Client: My target is a DUF192 domain-containing protein from Archaea: MPIITIYHKKKLLARKVKVCGTIFSRTLGLMFHAKLNSGEAILLVANQESIVQTSIHTFFVFFPIDVLWINEKKEIVDKKTVFPFHPLVSPKNPAKYVLELNKRTTTDISIGDSLDF

The starting design is an 80-residue minibinder: GLKKLVREIKKLMRKIAKPIFRKNPSLSEEVRKEIESRTEFIEKFLEKIAEEMEDDEETEEELAEAAKNLEKKLKELEKQ

Predicted starting complex, target first:
């Protein structure tokens, strides 16, 4: 699984981002993980910009996460904090990527901002 | 192997769901059905991984770690 680094306004947002590009890796997401370490995240990559393909659940995710929905131009289209065992969370607008990070890592990030990756 | 790990993970998932229901006795029947439906979906998905990703060492390592994490989480829930 590829590992990338993501920046926000030239500041490090996440150092070790696992890229989940397959149906299997996207569906697994953070299920069954004990935690995310500092600087860790996952990036779910959909086949196309979509609300449905970038909708997530947190069944068997045991810690709260910050979620950024990102379009193909790498602009943030939605942002939420999601708690464990939530059945369905969908973005307001179609996204290509879903970035999942520890709670409280996206405080200074706004809808409409660009990410670099 | 991968099929054995998936079988173990499925057992642990069911054991974890039980304490969650016990600690939230006011859950509606509709919520309980949704949790059951999602658990079944995840179980079927894991079975497909075991079938299609057989011999994939990275997947086997991830599921072994998953089983370890689930067992630890179950013990934490049973203490609360």
């Amino acid at each position: 699984m590829p590992i990338i680094t993501i920046y926000h306004k030239k500041k490090l947002l996440a150092r070790k981002v696992k890229v989940c590009g397959t149906i299997f890796s996207r569906t697994l997401g953070l299920m069954f993980h004990a935690k995310l370490n500092s600087g860790e995240a996952i990036l779910l990559v959909a086949n196309q910009e979509s609300i449905v393909q970038t909708s997530i659940h947190t069944f068997f995710v045991f810690f709260p996460i910050d979620v950024l929905w990102i379009n193909e131009k790498k602009e943030i289209v939605d942002k939420k904090t999601v708690f464990p065992f939530h059945p369905l969370v969908s973005p307001k607008n179609p996204a290509k990527y879903v970035l999942e990070l520890n709670k409280r890592t996206t405080t200074d990030i706004s809808i409409g901002d660009s990410l670099d990756f | 192997g991968l099929k054995k790990l998936v079988r173990e993970i499925k057992k642990l998932m069911r054991k974890i769901a039980k304490p969650i229901f016990r600690k939230n006795p006011s859950l509606s029947e509709e919520v309980r059905k949704e949790i059951e439906s999602r658990t079944e979906f995840i179980e079927k998905f894991l079975e497909k991984i075991a079938e299609e990703m057989e011999d994939d060492e990275e997947t086997e390592e991830e599921l072994a770690e998953a089983a370890k994490n689930l067992e630890k989480k179950l013990k934490e829930l049973e203490k609360q």

Where do they meet?

Consultant: Every structure and binding change here is computed, not measured. The target offers a largely hydrophobic site, with Phe24, Thr27 and Leu28 on a helix, and Met31, Phe32, Phe59, Phe60, Phe62, Phe85 and Pro87 in loops.

The binder covers it with three helices. On the first, Ile9, Met13 and Ile16 lie against the target's Phe32, Phe60 and Phe62 cluster. On the second, Arg38 meets target Phe59, Ile42 meets target Met31, and Phe45 rests on the target helix. On the third, Ala66 and Leu70 touch target Phe32, while Asn69 hydrogen-bonds to its backbone.

Client: Briefly, how does I20M+R38G+I49Q in the binder change binding?

Consultant: It boosts predicted binding, and this design becomes the incumbent, the basis for further mutations. On the first helix, Met20 keeps isoleucine's contact with target Phe85, and on the second, Gln49 stays against target Phe24. Gly38 gives up arginine's hydrogen bond to the target Pro87 backbone and only grazes Phe59. Binder Thr39 gains target Phe60, while binder Ile42, Phe45 and Leu46 lose some packing. Removing the long arginine may let the helix settle differently, but no single mutation can take the credit.

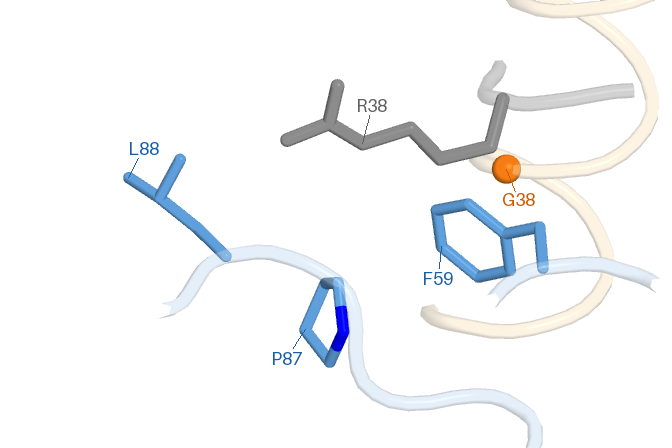
R38G beside target Phe59, Pro87 and Leu88, with the old side chain gray, the new one orange and target residues blue. Dashes in these pictures mark polar contacts in a single prediction; the text follows the consensus of the predictions, so the two can differ.

Client: Can F45E+L70F out-bind the incumbent?

Consultant: No, it is predicted to fall far short, with no reliable placement on the target. In the incumbent, binder Phe45 lies against target Phe24 and Thr27, and binder Leu70 against target Phe32 and Phe62. Glutamate would bring charge to an oily patch, and phenylalanine may crowd the leucine's space. Either could be responsible.

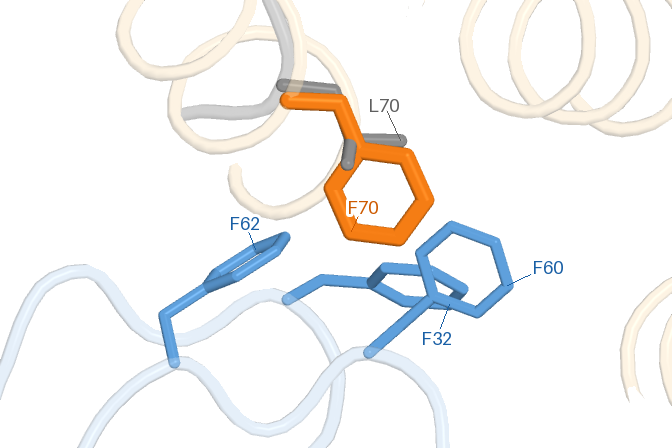
L70F laid onto the earlier design's pose, near target Phe32, Phe60 and Phe62.

Client: If we swap in E34D+G38D, does the binder hold on any differently?

Consultant: Yes, its predicted hold is much weaker. Both sit on the second helix, where Asp34 still touches target Pro87 and Asp38 now presses on target Phe59. A carboxylate is costly to strip of water and a poor partner for an aromatic face, so that added contact may be a liability.

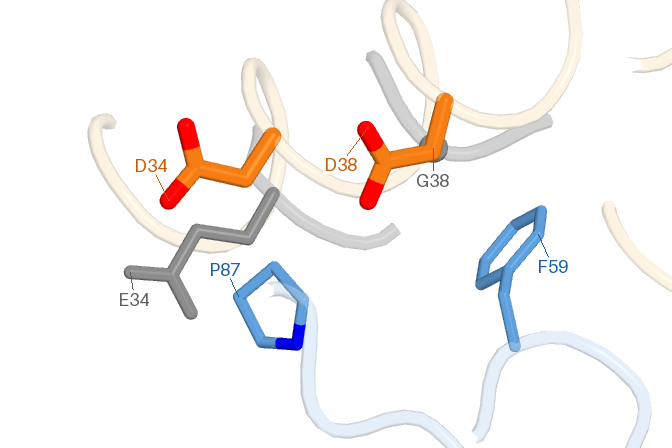
E34D+G38D beside target Phe59 and Pro87.

Client: Does G38V+F45Y reduce binding?

Consultant: Yes, predicted binding drops sharply, and the complex is too uncertain to read new contacts. Valine adds a branched side chain where glycine skims target Phe59, and tyrosine adds a hydroxyl to the ring facing target Phe24 and Thr27. At least one of these spots may have little room to spare.

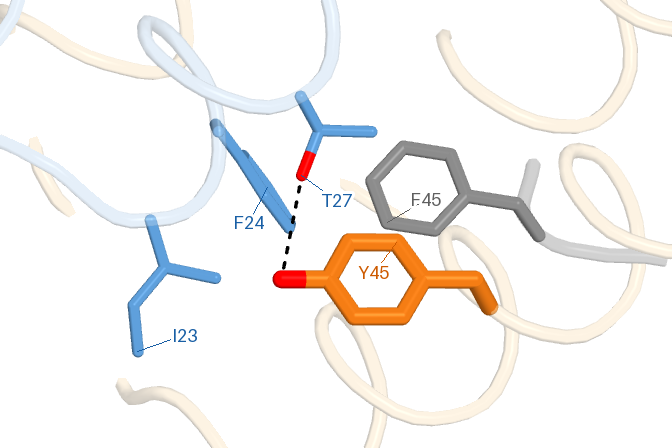
F45Y beside target Ile23, Phe24 and Thr27.

Client: True or false: relative to the incumbent, I42T+N69I would favor binding.

Consultant: False; it is expected to disfavor binding heavily. Binder Thr42 keeps target Met31 and adds Phe60, while binder Ile69 touches target Phe32, His33 and Ala34. However, isoleucine cannot make asparagine's hydrogen bond to the target Phe32 backbone, and threonine puts a polar group among hydrophobic neighbors. Those costs plausibly outweigh the extra packing.

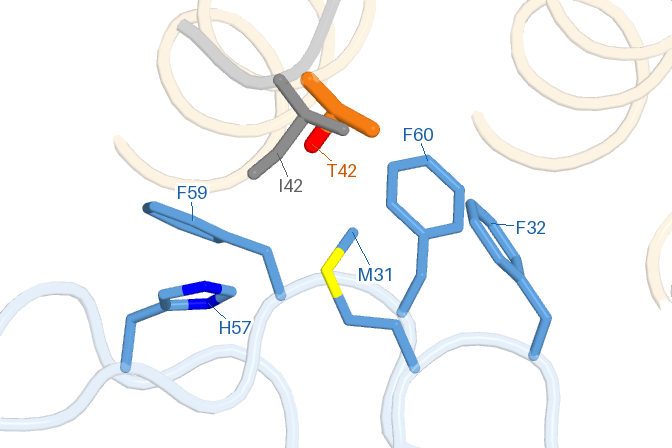
I42T among target Met31, Phe32, His57, Phe59 and Phe60.

Client: Estimate whether A66L+K73F improves, impairs or maintains binding.

Consultant: It likely impairs it severely, with no dependable bound arrangement predicted. On the incumbent's third helix, Ala66 sits against target Phe32 and Lys73 lies along target Phe62. Both replacements are more hydrophobic, but also bulkier, and may keep the helix from approaching closely.

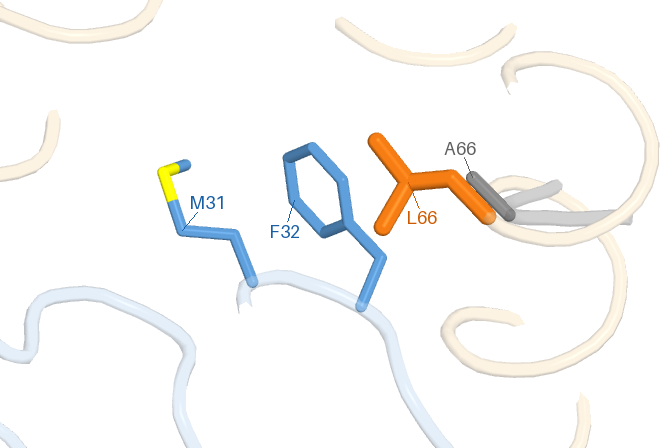
A66L laid onto the earlier design's pose, near target Met31 and Phe32.

Client: What does G38Y+A66Y do to binding?

Consultant: It greatly erodes predicted binding. Binder Tyr38 packs against target His57 and Phe59 and hydrogen-bonds to the histidine. Binder Tyr66 keeps alanine's contact with target Phe32 and adds His33. These contacts don't explain the loss, though large rings replacing tiny residues might hinder close seating of the helices.

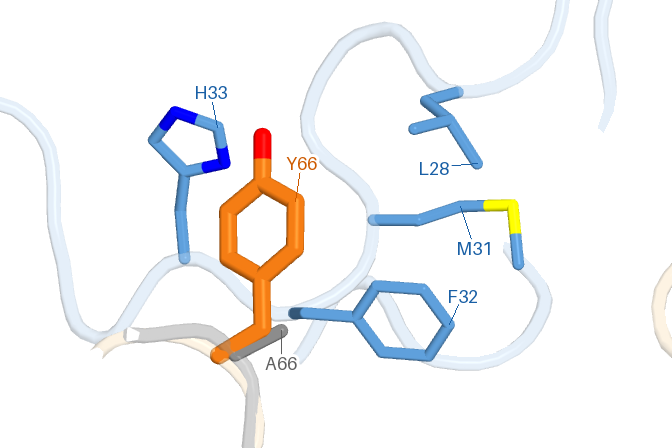
A66Y beside target Leu28, Met31, Phe32 and His33.

Client: Can I16E+E34A+N69E out-bind the incumbent?

Consultant: No, it falls far short in the prediction, and its position on the target is unresolved. Binder Ile16 brushes target Phe60 and Phe62, an unpromising place for a charge. Ala34 shortens the side chain that meets target Pro87, and Glu69 lacks the amide that donates a hydrogen bond to the target Phe32 backbone. Any of these could contribute.

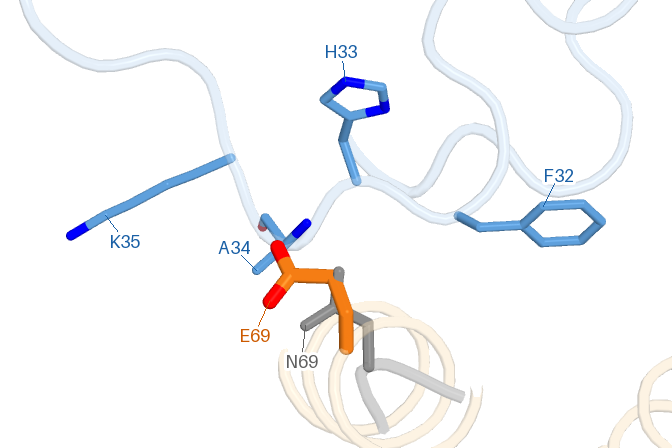
N69E laid onto the earlier design's pose, near target Phe32, His33, Ala34 and Lys35.

Client: With F41H+F45L+L70R swapped in, does the binder's hold change?

Consultant: Yes, it is predicted to lose much of its hold, and no trustworthy complex emerges. Binder Phe41, on the second helix, has no consistent target contact to lose. Leu45 removes the ring facing target Phe24 and Thr27, and Arg70 would bring charge toward target Phe32 and Phe62, so two hydrophobic patches may be disturbed at once.

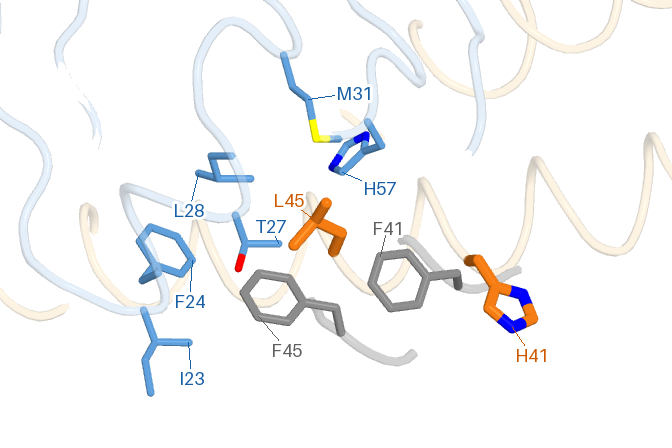
F41H+F45L laid onto the earlier design's pose, near target Phe24, Thr27, Met31 and His57.

Client: Does E34T+I42V reduce binding?

Consultant: No, it increases predicted binding, and this design is the new incumbent. Binder Thr34 keeps glutamate's contact with target Pro87 and adds Phe59. The smaller Val42 still meets target Met31, and binder Phe41 now reaches target His57. Shedding a charge and trimming a side chain may seat the second helix better.

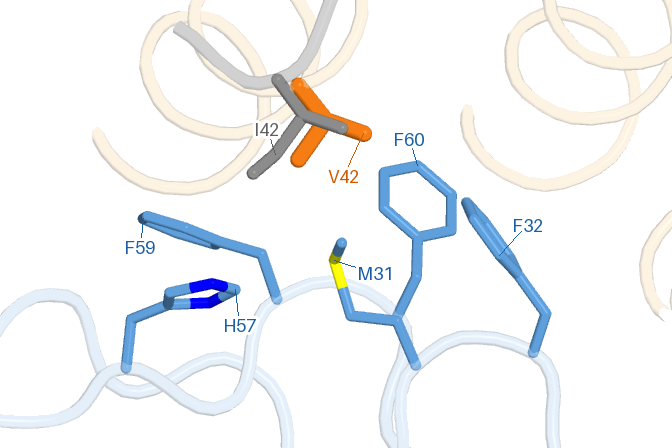
I42V among target Met31, Phe32, His57, Phe59 and Phe60.

Client: True or false: V42I+Q49V would favor binding over the incumbent.

Consultant: False; predicted binding is essentially unaffected, so the incumbent stays. Binder Ile42 touches target Phe59 as well as Met31, and Val49 replaces glutamine against target Phe24. That ring gains binder Glu52 but loses binder Thr59, and binder Phe41 leaves target His57. Restoring isoleucine without a net loss hints that E34T matters more in the previous gain, although Q49V could mask a cost.

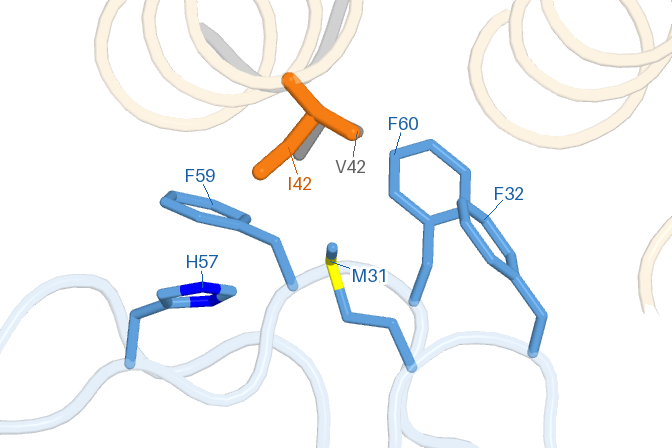
V42I among target Met31, Phe32, His57, Phe59 and Phe60.

Client: Would you expect I35V+F45Y+E62G to improve, impair or maintain binding?

Consultant: It is expected to impair it greatly. Binder position 35 makes no lasting target contact with either residue. Tyr45 retains target Phe24 and Thr27, Gly62 on the third helix loses glutamate's packing against target Leu28, and binder Phe41 loses target His57. Both designs containing F45Y fare badly, which casts suspicion on the hydroxyl, but glycine could also destabilize its helix.

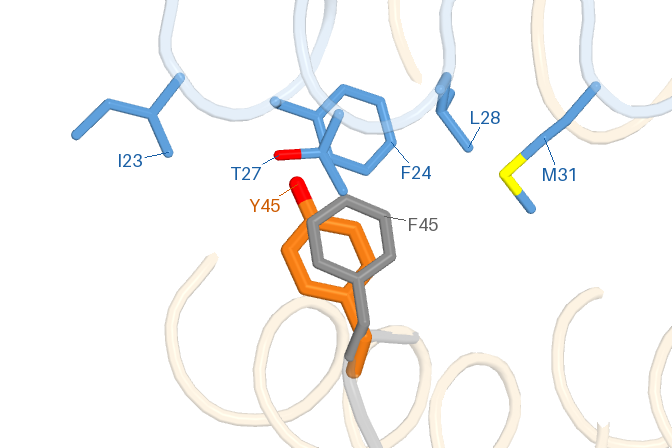
F45Y beside target Ile23, Phe24, Thr27, Leu28 and Met31.

Client: Briefly, how does I16Y+L63N change binding?

Consultant: It erodes predicted binding badly, leaving the docking uncertain. In the incumbent, Ile16 rests on target Phe62, and Leu63 on the third helix just reaches target Phe24. Tyrosine may be too large for the first spot, while polar asparagine could weaken hydrophobic packing, including the binder's own.

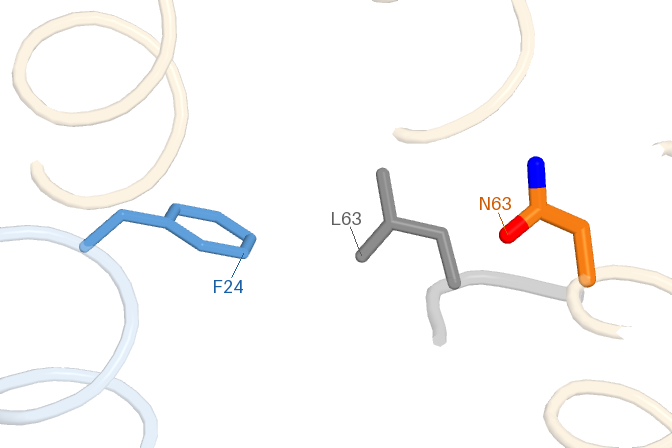
L63N laid onto the earlier design's pose, near target Phe24.

Client: Can T39I+L70Y out-bind the incumbent?

Consultant: No, it is computed to fall far short, without a credible bound structure. Binder Thr39, on the second helix, ordinarily meets target Phe60, and Leu70 meets target Phe32 and Phe62. Both mutations add bulk at that cluster. Phenylalanine, arginine and tyrosine at position 70 all appear in heavy losses, suggesting a leucine-sized space, though each comes with other mutations.

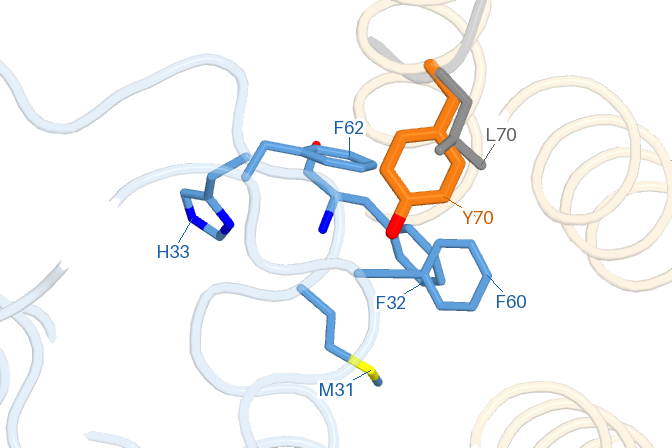
L70Y laid onto the earlier design's pose, near target Phe32, Phe60 and Phe62.

Client: If we swap in A17V+T59V, does the binder hold on differently?

Consultant: Yes, it is predicted to hold on better, and it becomes the incumbent. On the first helix, Val17 reaches target Phe60, where alanine makes no regular contact. On the third, Val59 keeps target Phe24 while exchanging threonine's hydroxyl for a methyl. Binder Glu62 gains a salt bridge to target Lys18 and contact with Phe24, as binder Met53 eases off that ring. These modest hydrophobic additions may improve the fit without crowding it.

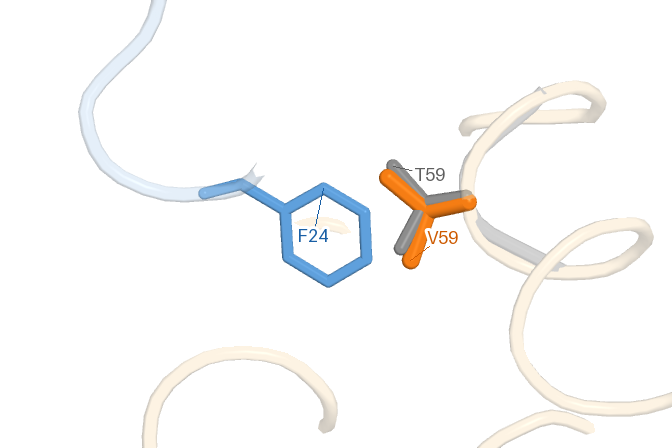
T59V beside target Phe24.

Client: Does M53K+L63F reduce binding?

Consultant: No, predicted binding holds, and the incumbent remains. In a binder loop, Lys53 drops methionine's faint contact with target Phe24, while Phe63 meets that ring as leucine does. Binder Val42 gains target Phe32, and binder Phe45 and Glu62 gain target Leu28, with no net benefit. Both positions appear to tolerate these replacements.

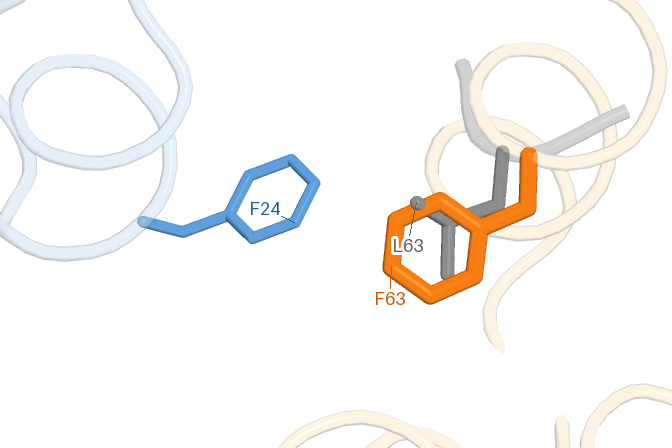
L63F beside target Phe24.

Client: True or false: relative to the incumbent, F41L+A66K+K73F would favor binding.

Consultant: False; it is predicted to disfavor binding. Binder Leu41 loses phenylalanine's contacts with target Thr27 and His57. Lys66 reaches target Leu28 as well as Phe32, and Phe73 keeps target Phe62. Binder Glu62 gains target Leu28 but loses its salt bridge. The lost contacts and a charge beside hydrophobic residues could each contribute.

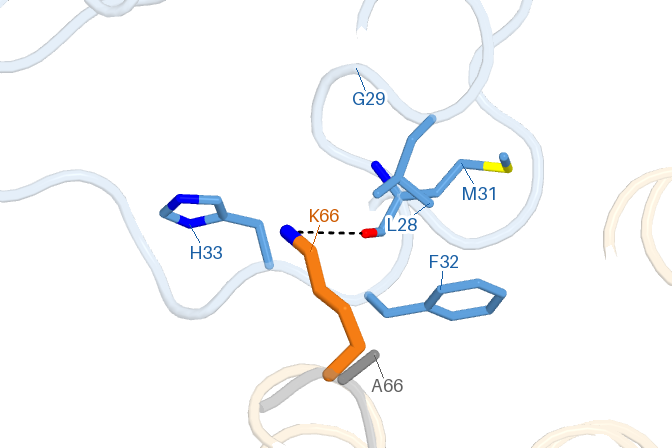
A66K beside target Leu28, Gly29, Met31, Phe32 and His33.

Client: Estimate whether G38E+E58F+K73V improves, impairs or maintains binding.

Consultant: It likely impairs it, by a wide predicted margin. Binder Glu38 puts a carboxylate against target Phe59. On the third helix, Phe58 trades a hydrogen bond to the target Met1 backbone for packing against Met1 and Phe24, while Val73 retains target Phe62. Elsewhere, binder Ile35 and Phe45 gain contacts as Ile9, Phe41 and Val42 lose some. Filling position 38 may shift the interface unfavorably, and the lost bond may add to the cost.

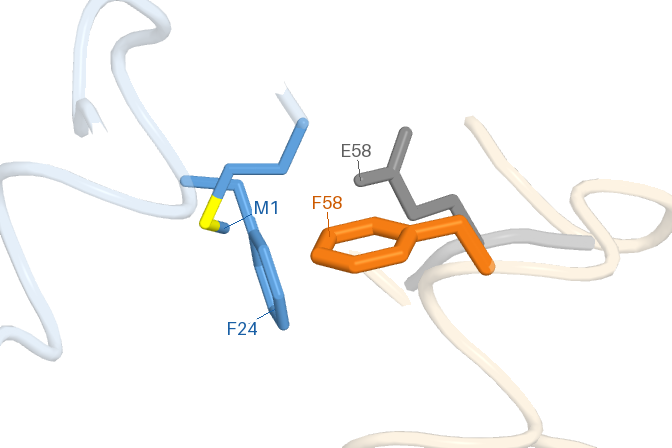
E58F beside target Met1 and Phe24.

Client: How does M53K+E62K change binding?

Consultant: It leaves predicted binding about as is, so the incumbent stands. Binder Lys53 again sits clear of the target. Lys62 replaces the salt bridge with a like charge near target Lys18, but keeps target Phe24 and adds Leu28, while binder Ile9 loses target Phe32. The salt bridge seems dispensable, perhaps because the side chain's nonpolar stem matters more than its tip.

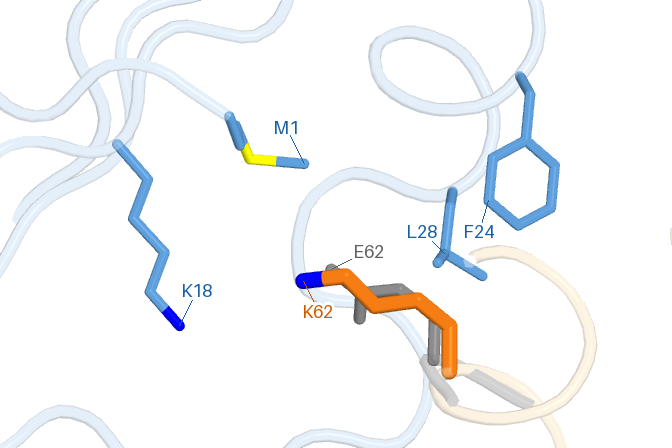
E62K beside target Met1, Lys18, Phe24 and Leu28.

Client: Which design is best overall?

Consultant: The one carrying A17V+I20M+E34T+R38G+I42V+I49Q+T59V. It has a confidently modelled interface and is predicted to bind far better than the start.

Its sequence is: GLKKLVREIKKLMRKIVKPMFRKNPSLSEEVRKTIESGTEFVEKFLEKQAEEMEDDEEVEEELAEAAKNLEKKLKELEKQ

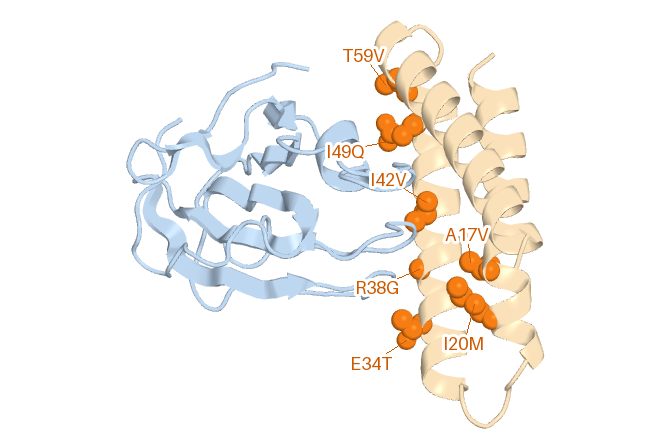
The whole final complex, with the target pale blue, the binder pale orange and side chains that differ from the start as orange spheres.

Client: What does this target want from a binder?

Consultant: The predictions favor closely fitted, mostly hydrophobic coverage of its phenylalanines. Binder Ile9, Met13, Ile16, Val17, Val42 and Leu70 supply medium-sized nonpolar side chains to the target's Phe32, Phe60 and Phe62 cluster, alongside Thr39, Lys73 and a small Ala66. Binder Phe45, Val59 and Leu63 surround target Phe24, Phe41 meets target Thr27 and His57, and a compact, uncharged Thr34 meets target Phe59 and Pro87. The favored designs also keep hydrogen bonds from binder Asn69 and Glu58 to the target backbone, whereas positions 49 and 53, and the charge at 62, look more forgiving.

Since the mutations come in groups, the warnings are inferences. The predictions favor keeping glycine at 38 and avoiding bulk at 66, rings or charge at 16 and 70, and replacement of Phe45 or Asn69. Extra contacts alone are a poor guide: the predicted gains come with trimmed side chains and small hydrophobic additions, and none comes with a new aromatic ring.